Designing a minibinder against a DUF1093 domain-containing protein

The target, a DUF1093 domain-containing protein from Enterococcaceae, or possibly one domain of it: MKKLVGAIALLLLLFGGYKGYEYYDQTYKSQVAYAKVPEAVPPLTDTLDGSGEKVRGLKSYDYDLNFVTKDGKTIQLGYTISSENPTPFEPNSYVKAEVSQKRVTSGPTAIDENQVPEDVLTKLK

The starting binder, 82 residues long: SEEDEKDLKEIIKLIKEVIKTNYEKAKEDKKEAEKEYNQFLKEGGKVNDFPGMSYDLVLEDITVHYFLKNIPQIAQVLLAFA

Here is the predicted structure of the unmutated complex.
Amino acid sequence: MKKLVGAIALLLLLFGGYKGYEYYDQTYKSQVAYAKVPEAVPPLTDTLDGSGEKVRGLKSYDYDLNFVTKDGKTIQLGYTISSENPTPFEPNSYVKAEVSQKRVTSGPTAIDENQVPEDVLTKLK
Amino acid sequence: SEEDEKDLKEIIKLIKEVIKTNYEKAKEDKKEAEKEYNQFLKEGGKVNDFPGMSYDLVLEDITVHYFLKNIPQIAQVLLAFA
């Protein structure tokens, strides 16, 4: 039993190290990606706080965007525009962001179509 | 063996305590994060400007942090009986 318990502890530590690295890589390691804003503008809704209560004076557009990296990977991520009077992204426009596998880390920022790499633009259209 | 059965029961007890403690710590940190986020919005903060990352990812970060903390702590319990 003692050798078996020791072996299990070692395997558990190796698993933990791997899962910790995997989470860090997926969550914090970001790269440049591009998305095409959908034609449909999401509904304008009340901004909710962490308790699910309306935040007075705040409204939101909740986007679900399909980002494409330069190497052709697709990553679907949410992004919320929130302010007292939010302006939605322009329908069918292009945005540039930095993303990890789990989140938008920077942006999204509107860009002209000619600023999207050709091979990425093909996948967005 | 009777000694092995006694050791196994103690290991299980200690593992349950580790998991419970980390679950409660995660719950407490999530409550604190909720209070901080609610105050941030009340003060005029924007959803995506919450320090560090989006609120949903802060909650996921707390969950994963305490889940991963179980691993070395359970390993320490196991090694005490090795």
């Amino acid at each position: 039993m003692k050798k078996l318990v020791g072996a299990i502890a070692l395997l558990l530590l190796l698993f933990g190290g791997y899962k910790g690295y995997e989470y860090y890589d997926q969550t914090y390691k970001s790269q440049v990606a591009y998305a095409k804003v959908p034609e449909a503008v999401p509904p304008l809704t009340d901004t909710l706080d962490g308790s699910g209560e309306k935040v007075r004076g705040l409204k939101s557009y909740d986007y679900d965007l399909n980002f494409v990296t330069k190497d052709g990977k697709t990553i679907q991520l949410g992004y919320t525009i929130s302010s007292e009077n939010p302006t939605p992204f322009e329908p069918n426009s292009y945005v540039k962001a930095e993303v990890s596998q789990k989140r938008v880390t920077s942006g999204p920022t509107a860009i002209d179509e000619n600023q999207v790499p050709e091979d990425v633009l093909t996948k967005l259209k | 063996s009777e000694e092995d059965e006694k050791d196994l029961k103690e290991i299980i007890k200690l593992i349950k305590e580790v998991i419970k403690t980390n679950y409660e710590k995660a719950k407490e940190d999530k409550k604190e994060a909720e209070k901080e986020y609610n105050q941030f919005l009340k003060e005029g903060g924007k959803v995506n400007d919450f320090p560090g990352m989006s609120y949903d990812l802060v909650l996921e970060d707390i969950t994963v942090h305490y889940f991963l903390k179980n691993i070395p702590q359970i390993a320490q319990v196991l090694l005490a009986f090795a």

The binder's second helix lies along a largely hydrophobic helical stretch of the target, from Val5 to Tyr23, and also reaches target Tyr28, Lys102 and Arg103. Its first helix meets target Met1 and the loop around Asp49, Gly50 and Ser51. Its connecting loop rests on the target strand bearing Tyr79, Thr80 and Ser82.

Structures and outcomes here are all computed: a model's assessment of the interface, rather than an experiment, settles each comparison. Every design is made from, and compared with, the best so far, called the reference.

1. Q: Binder Leu57, in the second helix, rests against target Arg103. What does Leu57Asp do? A: Predicted binding is improved, and this design becomes the reference. Asp57 keeps the contact and adds a salt bridge and a backbone hydrogen bond to Arg103, which also pairs with binder Asp61. A carboxylate probably suits this positively charged spot better than a hydrocarbon does.

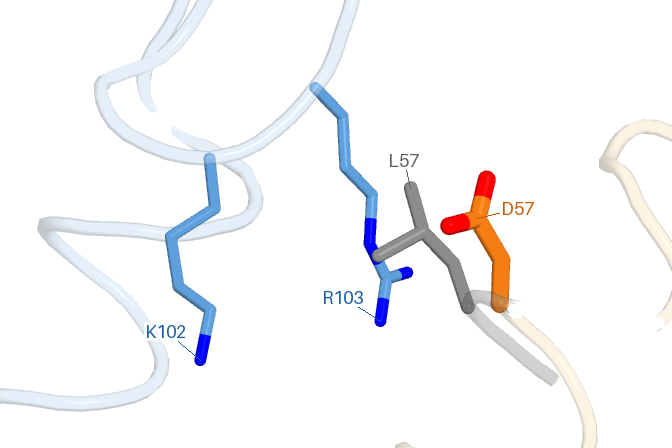
Leu57Asp beside target Lys102 and Arg103, with the old side chain gray, the new one orange and target residues blue. In every panel, a dashed line is a polar contact in that particular model; some don't hold up in repeat predictions, and the text doesn't count them.

2. Q: Binder Asp4 touches target Met1; Asn38 contacts target Asp49 and hydrogen-bonds to Ser51 and the Gly50 backbone; Asp61 bonds with target Tyr23, Tyr28 and Arg103. What follows from Asp4Ile, Asn38Lys and Asp61Gln? A: Predicted binding is greatly reduced. Ile4 still meets Met1, and Lys38 gains a salt bridge to target Glu53, but the hydrogen bonds at 38 disappear and Gln61 only grazes the tyrosines. Losing two polar networks is the likely cost, though no mutation is isolated.

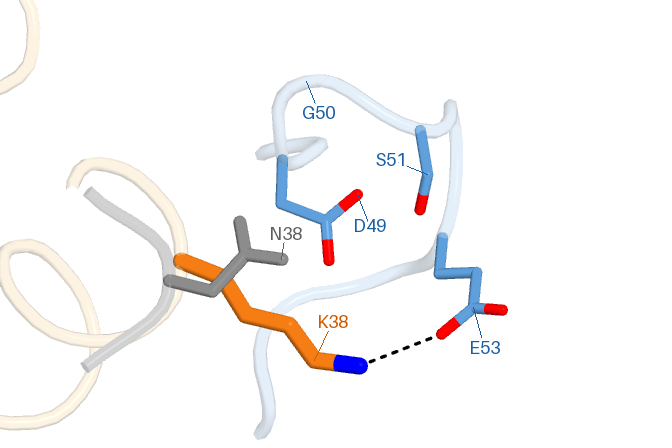
Asn38Lys with target Asp49, Gly50, Ser51 and Glu53.

3. Q: Met53, in the binder's loop, brushes target Tyr28 and Arg103. How does Met53Gln fare? A: Predicted binding is unchanged, and the reference stays. Gln53 brushes the same pair, suggesting that this marginal contact contributes little with either side chain.

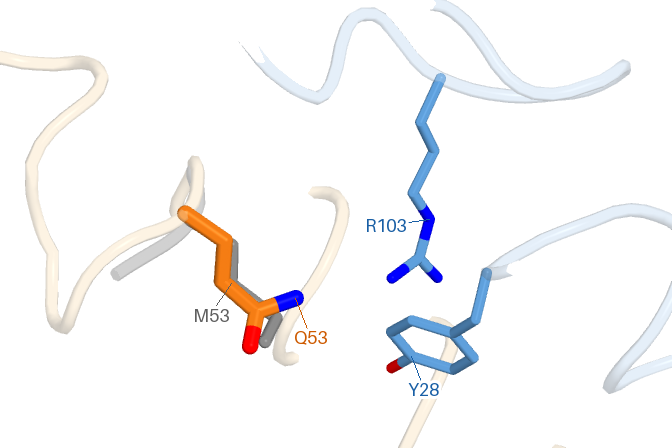
Met53Gln near target Tyr28 and Arg103.

4. Q: Binder Ile71, in the second helix, sits against target Leu12, Phe15 and Gly16. What happens with Ile71Tyr? A: The design is far less likely to bind, by the model. It cannot be placed reliably on the target, so its contacts are unknown. One inference is that a bulky, polar-tipped ring fits poorly in the nonpolar space that isoleucine fills.

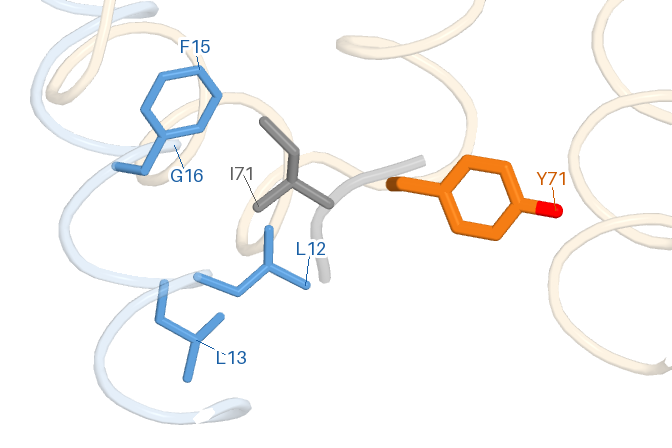
Ile71Tyr laid onto the earlier design's pose, with target Leu12, Leu13, Phe15 and Gly16.

5. Q: Binder Leu41 contacts target Asp49 and Val55, Tyr55 covers target Gly50, and Leu68 lies against target Lys19 and Gly20. What of Leu41Phe, Tyr55Phe and Leu68Val together? A: They greatly reduce predicted binding. Both phenylalanines keep the old contacts, and Phe41 adds target Leu58, but Val68 makes no lasting contact and binder Ile71 loses target Phe15. Valine may be too short to reach the target helix, although the three effects cannot be separated.

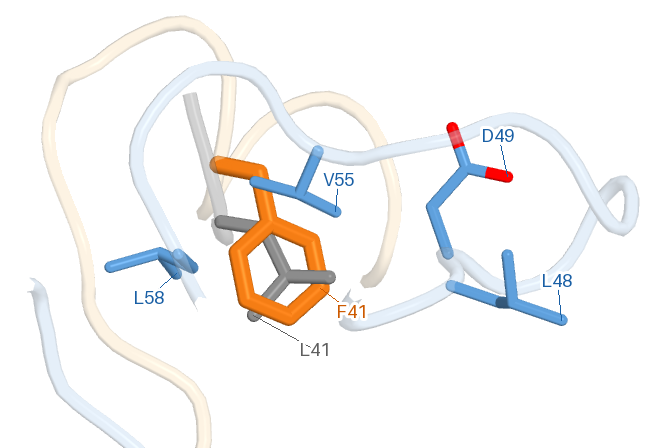
Leu41Phe among target Leu48, Asp49, Val55 and Leu58.

6. Q: Binder Asn48 hydrogen-bonds to the backbone of target Thr80; Glu60 touches target Tyr23 and pairs with Lys102 and Arg103; Ala75 meets target Leu13. What do Asn48Arg, Glu60Met and Ala75Leu bring? A: By the model, binding becomes much less likely. Arg48 leans on target Tyr79 without the hydrogen bond, and Met60 cannot form salt bridges. Leu75 adds target Ala9, while binder Leu78 and Leu79 lose it and Leu78 also leaves target Val5. Lost polar bonds and a displaced helix end could both contribute.

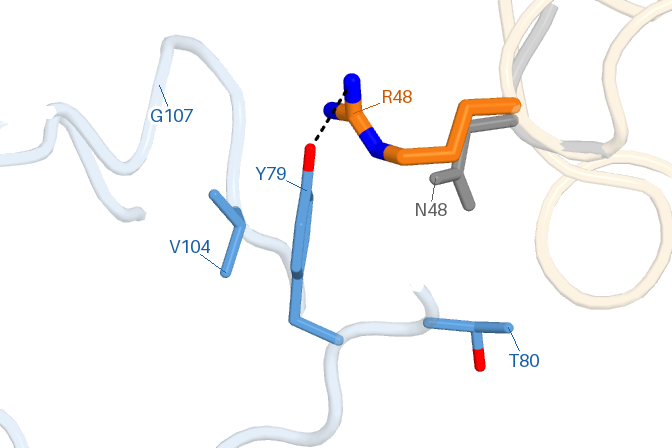
Asn48Arg with target Tyr79, Thr80, Val104 and Gly107.

7. Q: Binder Ala75 faces target Leu13. What does Ala75Met do alone? A: Predicted binding is reduced. Met75 still touches Leu13, and binder Phe67 gains target Phe15, so the contacts do not explain the drop. Possibly the helices sit too close here to accommodate a long side chain comfortably.

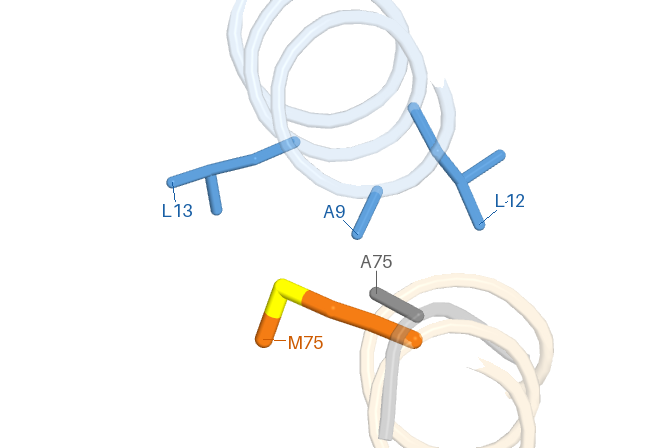
Ala75Met with target Ala9, Leu12 and Leu13.

8. Q: Binder Leu68 lies across target Lys19 and Gly20. How does the model respond to Leu68Glu? A: It finds the design less likely to bind. Glu68 only skims those residues and target Tyr23, forming no salt bridge with the lysine. Binder Ile71 loses target Phe15, though binder Val47 gains contacts on the target strand. Position 68 apparently benefits from hydrophobic packing more than from an opposite charge.

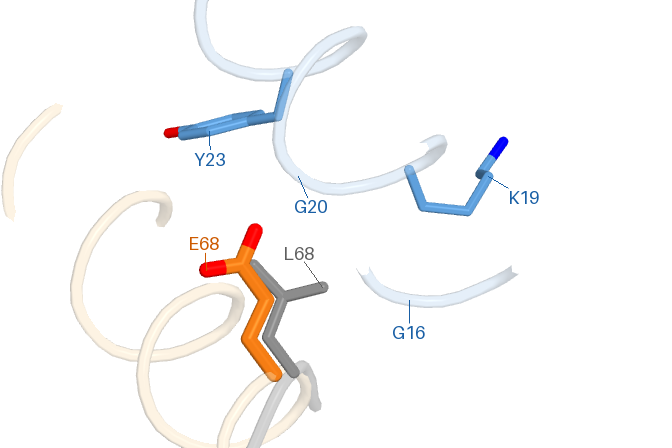
Leu68Glu with target Gly16, Lys19, Gly20 and Tyr23.

9. Q: Binder Leu8, in the first helix, just reaches target Met1. What comes of Leu8Ile? A: Predicted binding is about the same, and the mutation is not kept. Ile8 sits more fully against Met1, but contact with a chain terminus, which is often mobile, may be worth little.

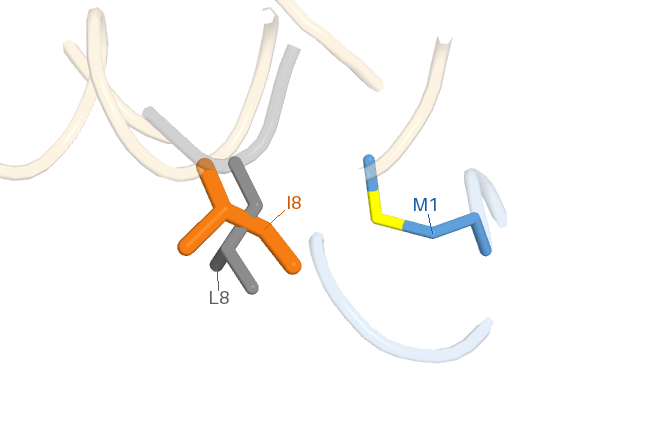
Leu8Ile beside target Met1.

10. Q: Binder Ile19 in the first helix and Lys46 in the loop have no consistent target contact, while Pro72 in the second helix grazes target Leu13. What happens with Ile19Leu, Lys46Gln and Pro72Leu? A: The design is more likely to bind, by the model, and all three mutations join Asp57 in the new reference. Leu19 stays off the target, Gln46 brushes target Ser82, Leu72 still grazes Leu13, and binder Val47 regains target Thr80. These small shifts hardly explain the gain. Replacing a proline may steady the helix, but no single mutation can take the credit.

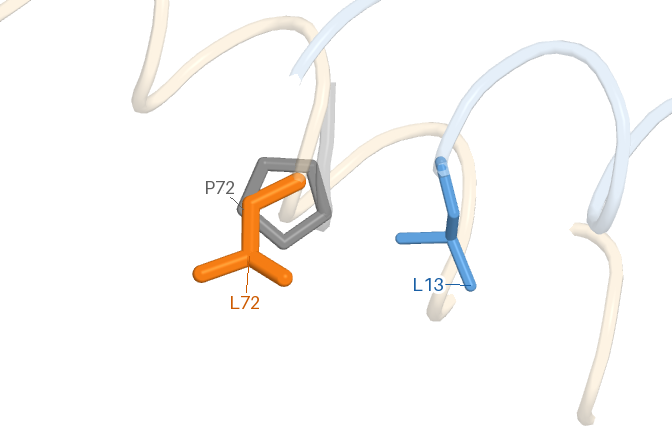
Pro72Leu beside target Leu13.

11. Q: Binder Asp4 touches target Met1, Tyr55 covers target Gly50, and Glu60 engages target Tyr23, Lys102 and Arg103. Where do Asp4Leu, Tyr55Ile and Glu60Asn lead? A: Predicted binding is sharply reduced. Leu4 keeps Met1, but Ile55 loses Gly50, and Asn60 has a hydrogen bond to Tyr23 in place of the salt bridges. Binder Glu34 and Asn38 also lose their hydrogen bonds to target Ser51. The missing charge, the missing ring or both may be responsible.

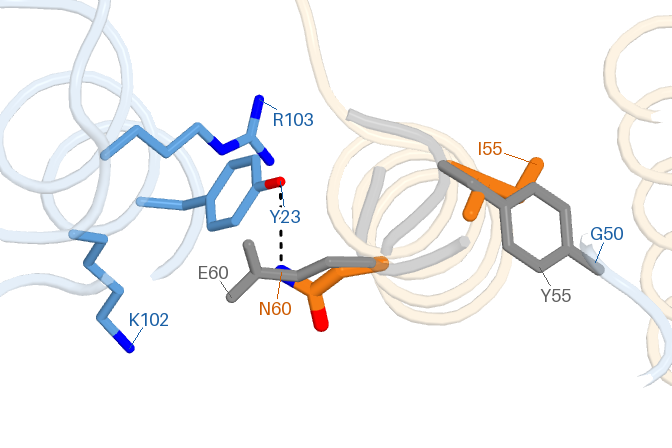
Glu60Asn and Tyr55Ile with target Tyr23, Gly50, Lys102 and Arg103.

12. Q: Binder Lys13, in the first helix, has no regular partner on the target. What does Lys13Arg do? A: It leaves predicted binding unchanged, and the reference stands. Arg13 finds no partner either, and preserving the charge away from the interface presumably disturbs little.

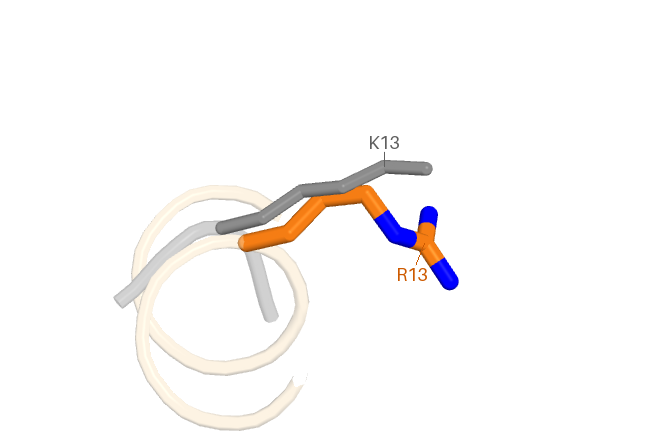
Lys13Arg, with no target residue close enough to draw.

13. Q: Binder Lys69, in the second helix, makes no sustained contact with the target. How does Lys69Leu compare? A: The model finds it about equally likely to bind, so lysine stays. Leu69 does not engage the target either; added hydrophobicity seems to offer nothing without a surface to cover.

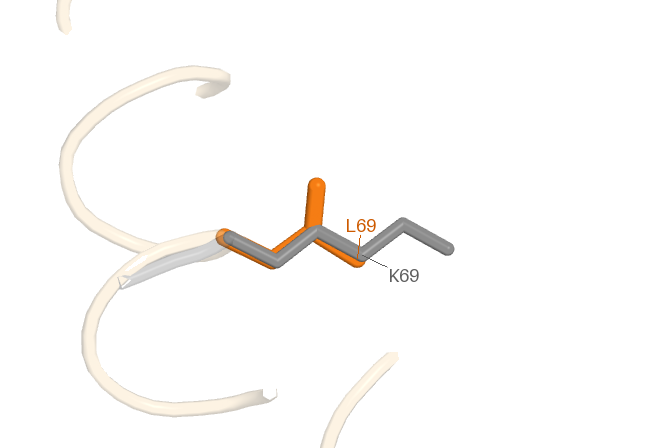
Lys69Leu, with no target residue within drawing range.

14. Q: Binder Phe40 has no stable target contact, Gln46 brushes target Ser82, and Asn48 touches target Tyr79 while hydrogen-bonding to the Thr80 backbone. What about Phe40Tyr, Gln46Lys and Asn48Asp? A: Predicted binding holds level, and none is carried forward. Tyr40 and Lys46 behave like their predecessors, Asp48 keeps the old contacts and also rests on Thr80, and binder Val47 adds a backbone hydrogen bond to Ser82. Aspartate, similar in size to asparagine, appears able to do the same job.

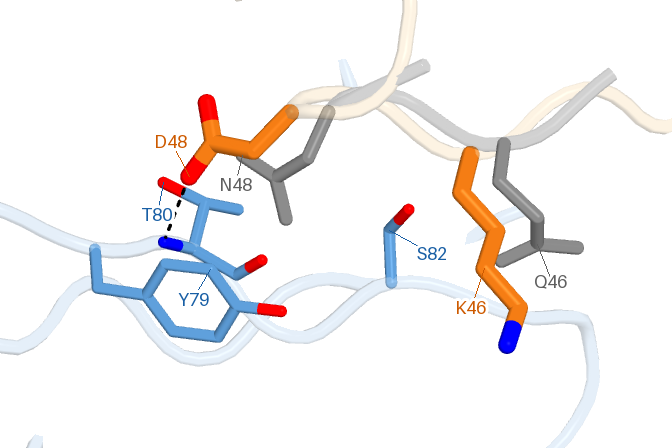
Asn48Asp and Gln46Lys with target Tyr79, Thr80 and Ser82.

15. Q: Binder Asn48 meets target Tyr79 and Thr80, Ser54 lacks a consistent target partner, and Tyr55 covers target Gly50. What results from Asn48Asp, Ser54Thr and Tyr55Phe? A: Predicted binding is unchanged, as is the reference. Asp48 retains the backbone hydrogen bond, Thr54 stays unengaged, and Phe55 still covers Gly50. The tyrosine hydroxyl looks dispensable, which points toward Leu41Phe or Leu68Val as the trouble in design 5.

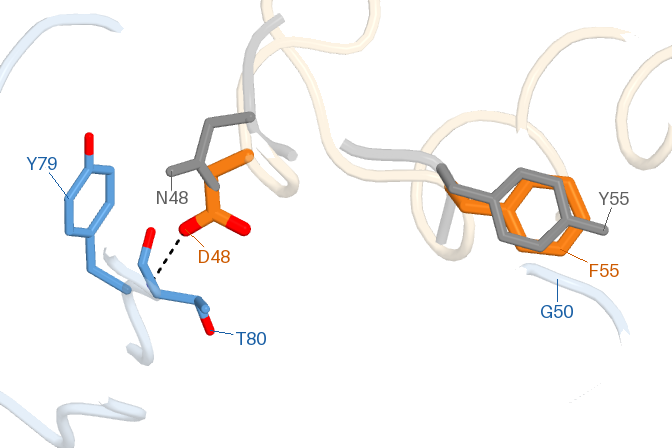
Asn48Asp and Tyr55Phe with target Gly50, Tyr79 and Thr80.

16. Q: Binder Ala80, near the end of the second helix, has no persistent target contact. What is the effect of Ala80Ser? A: The predicted result is a tie, and alanine stays. Ser80 also remains off the interface, which probably explains why its hydroxyl makes little difference.

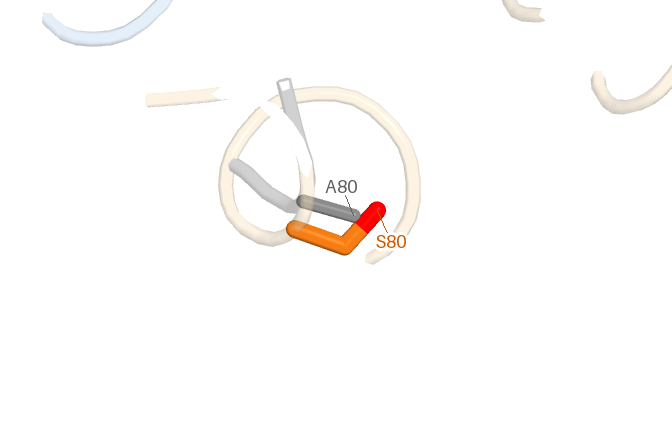
Ala80Ser, with no target residue near enough to show.

17. Q: Binder Asp57 bonds with target Arg103, Val64 touches target Tyr23, and Phe67 lies against target Phe15 and Lys19. How do Asp57Trp, Val64Tyr and Phe67Val fare? A: Predicted binding is reduced. Trp57 rests on target Lys102 and Arg103 without the polar bonds, Tyr64 keeps Tyr23, and Val67 loses its hold. Binder Glu60 also loses Tyr23 and its salt bridge to Arg103. New packing by binder Met53 and Ala75 apparently fails to compensate, though the mutations' separate shares are unknown.

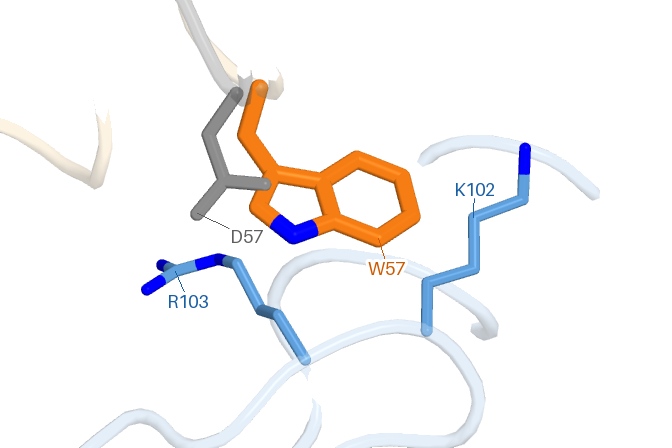
Asp57Trp beside target Lys102 and Arg103.

The best overall is design 10, carrying Ile19Leu, Lys46Gln, Leu57Asp and Pro72Leu. Its predicted binding is much improved over the start, and its interface is modelled with confidence.

Its sequence: SEEDEKDLKEIIKLIKEVLKTNYEKAKEDKKEAEKEYNQFLKEGGQVNDFPGMSYDDVLEDITVHYFLKNILQIAQVLLAFA

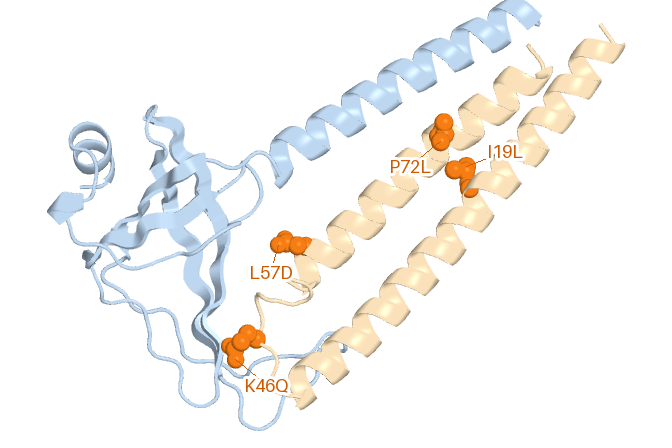
The final complex, with the target pale blue, the binder pale orange and side chains that differ from the start as orange spheres.

What, then, does this target want from a binder? The predictions favor an acidic cluster, Asp57, Glu60 and Asp61, facing target Lys102 and Arg103, with Asp61 also hydrogen-bonding to target Tyr23 and Tyr28. Only Asp57 is supported by a single mutation, but every design that removes one of these charges fares worse.

Along the target helix, they favor a hydrophobic binder face of well-matched sizes: leucine at 68, isoleucine at 71 and a small alanine at 75, accompanied by Val64, Phe67, Leu78 and Leu79. Less certainly, since the mutations come in groups, they favor an aromatic ring at binder 55 over target Gly50, hydrogen bonds from binder Glu34 and Asn38 to target Ser51, asparagine or aspartate at binder 48 against the target strand, and perhaps a second helix free of proline.

The predictions argue against neutralizing the acidic cluster, placing tyrosine at 71, enlarging 75, or making 68 acidic or, possibly, shorter. The substitutions tried at binder positions 8, 13, 53, 69 and 80 make little predicted difference.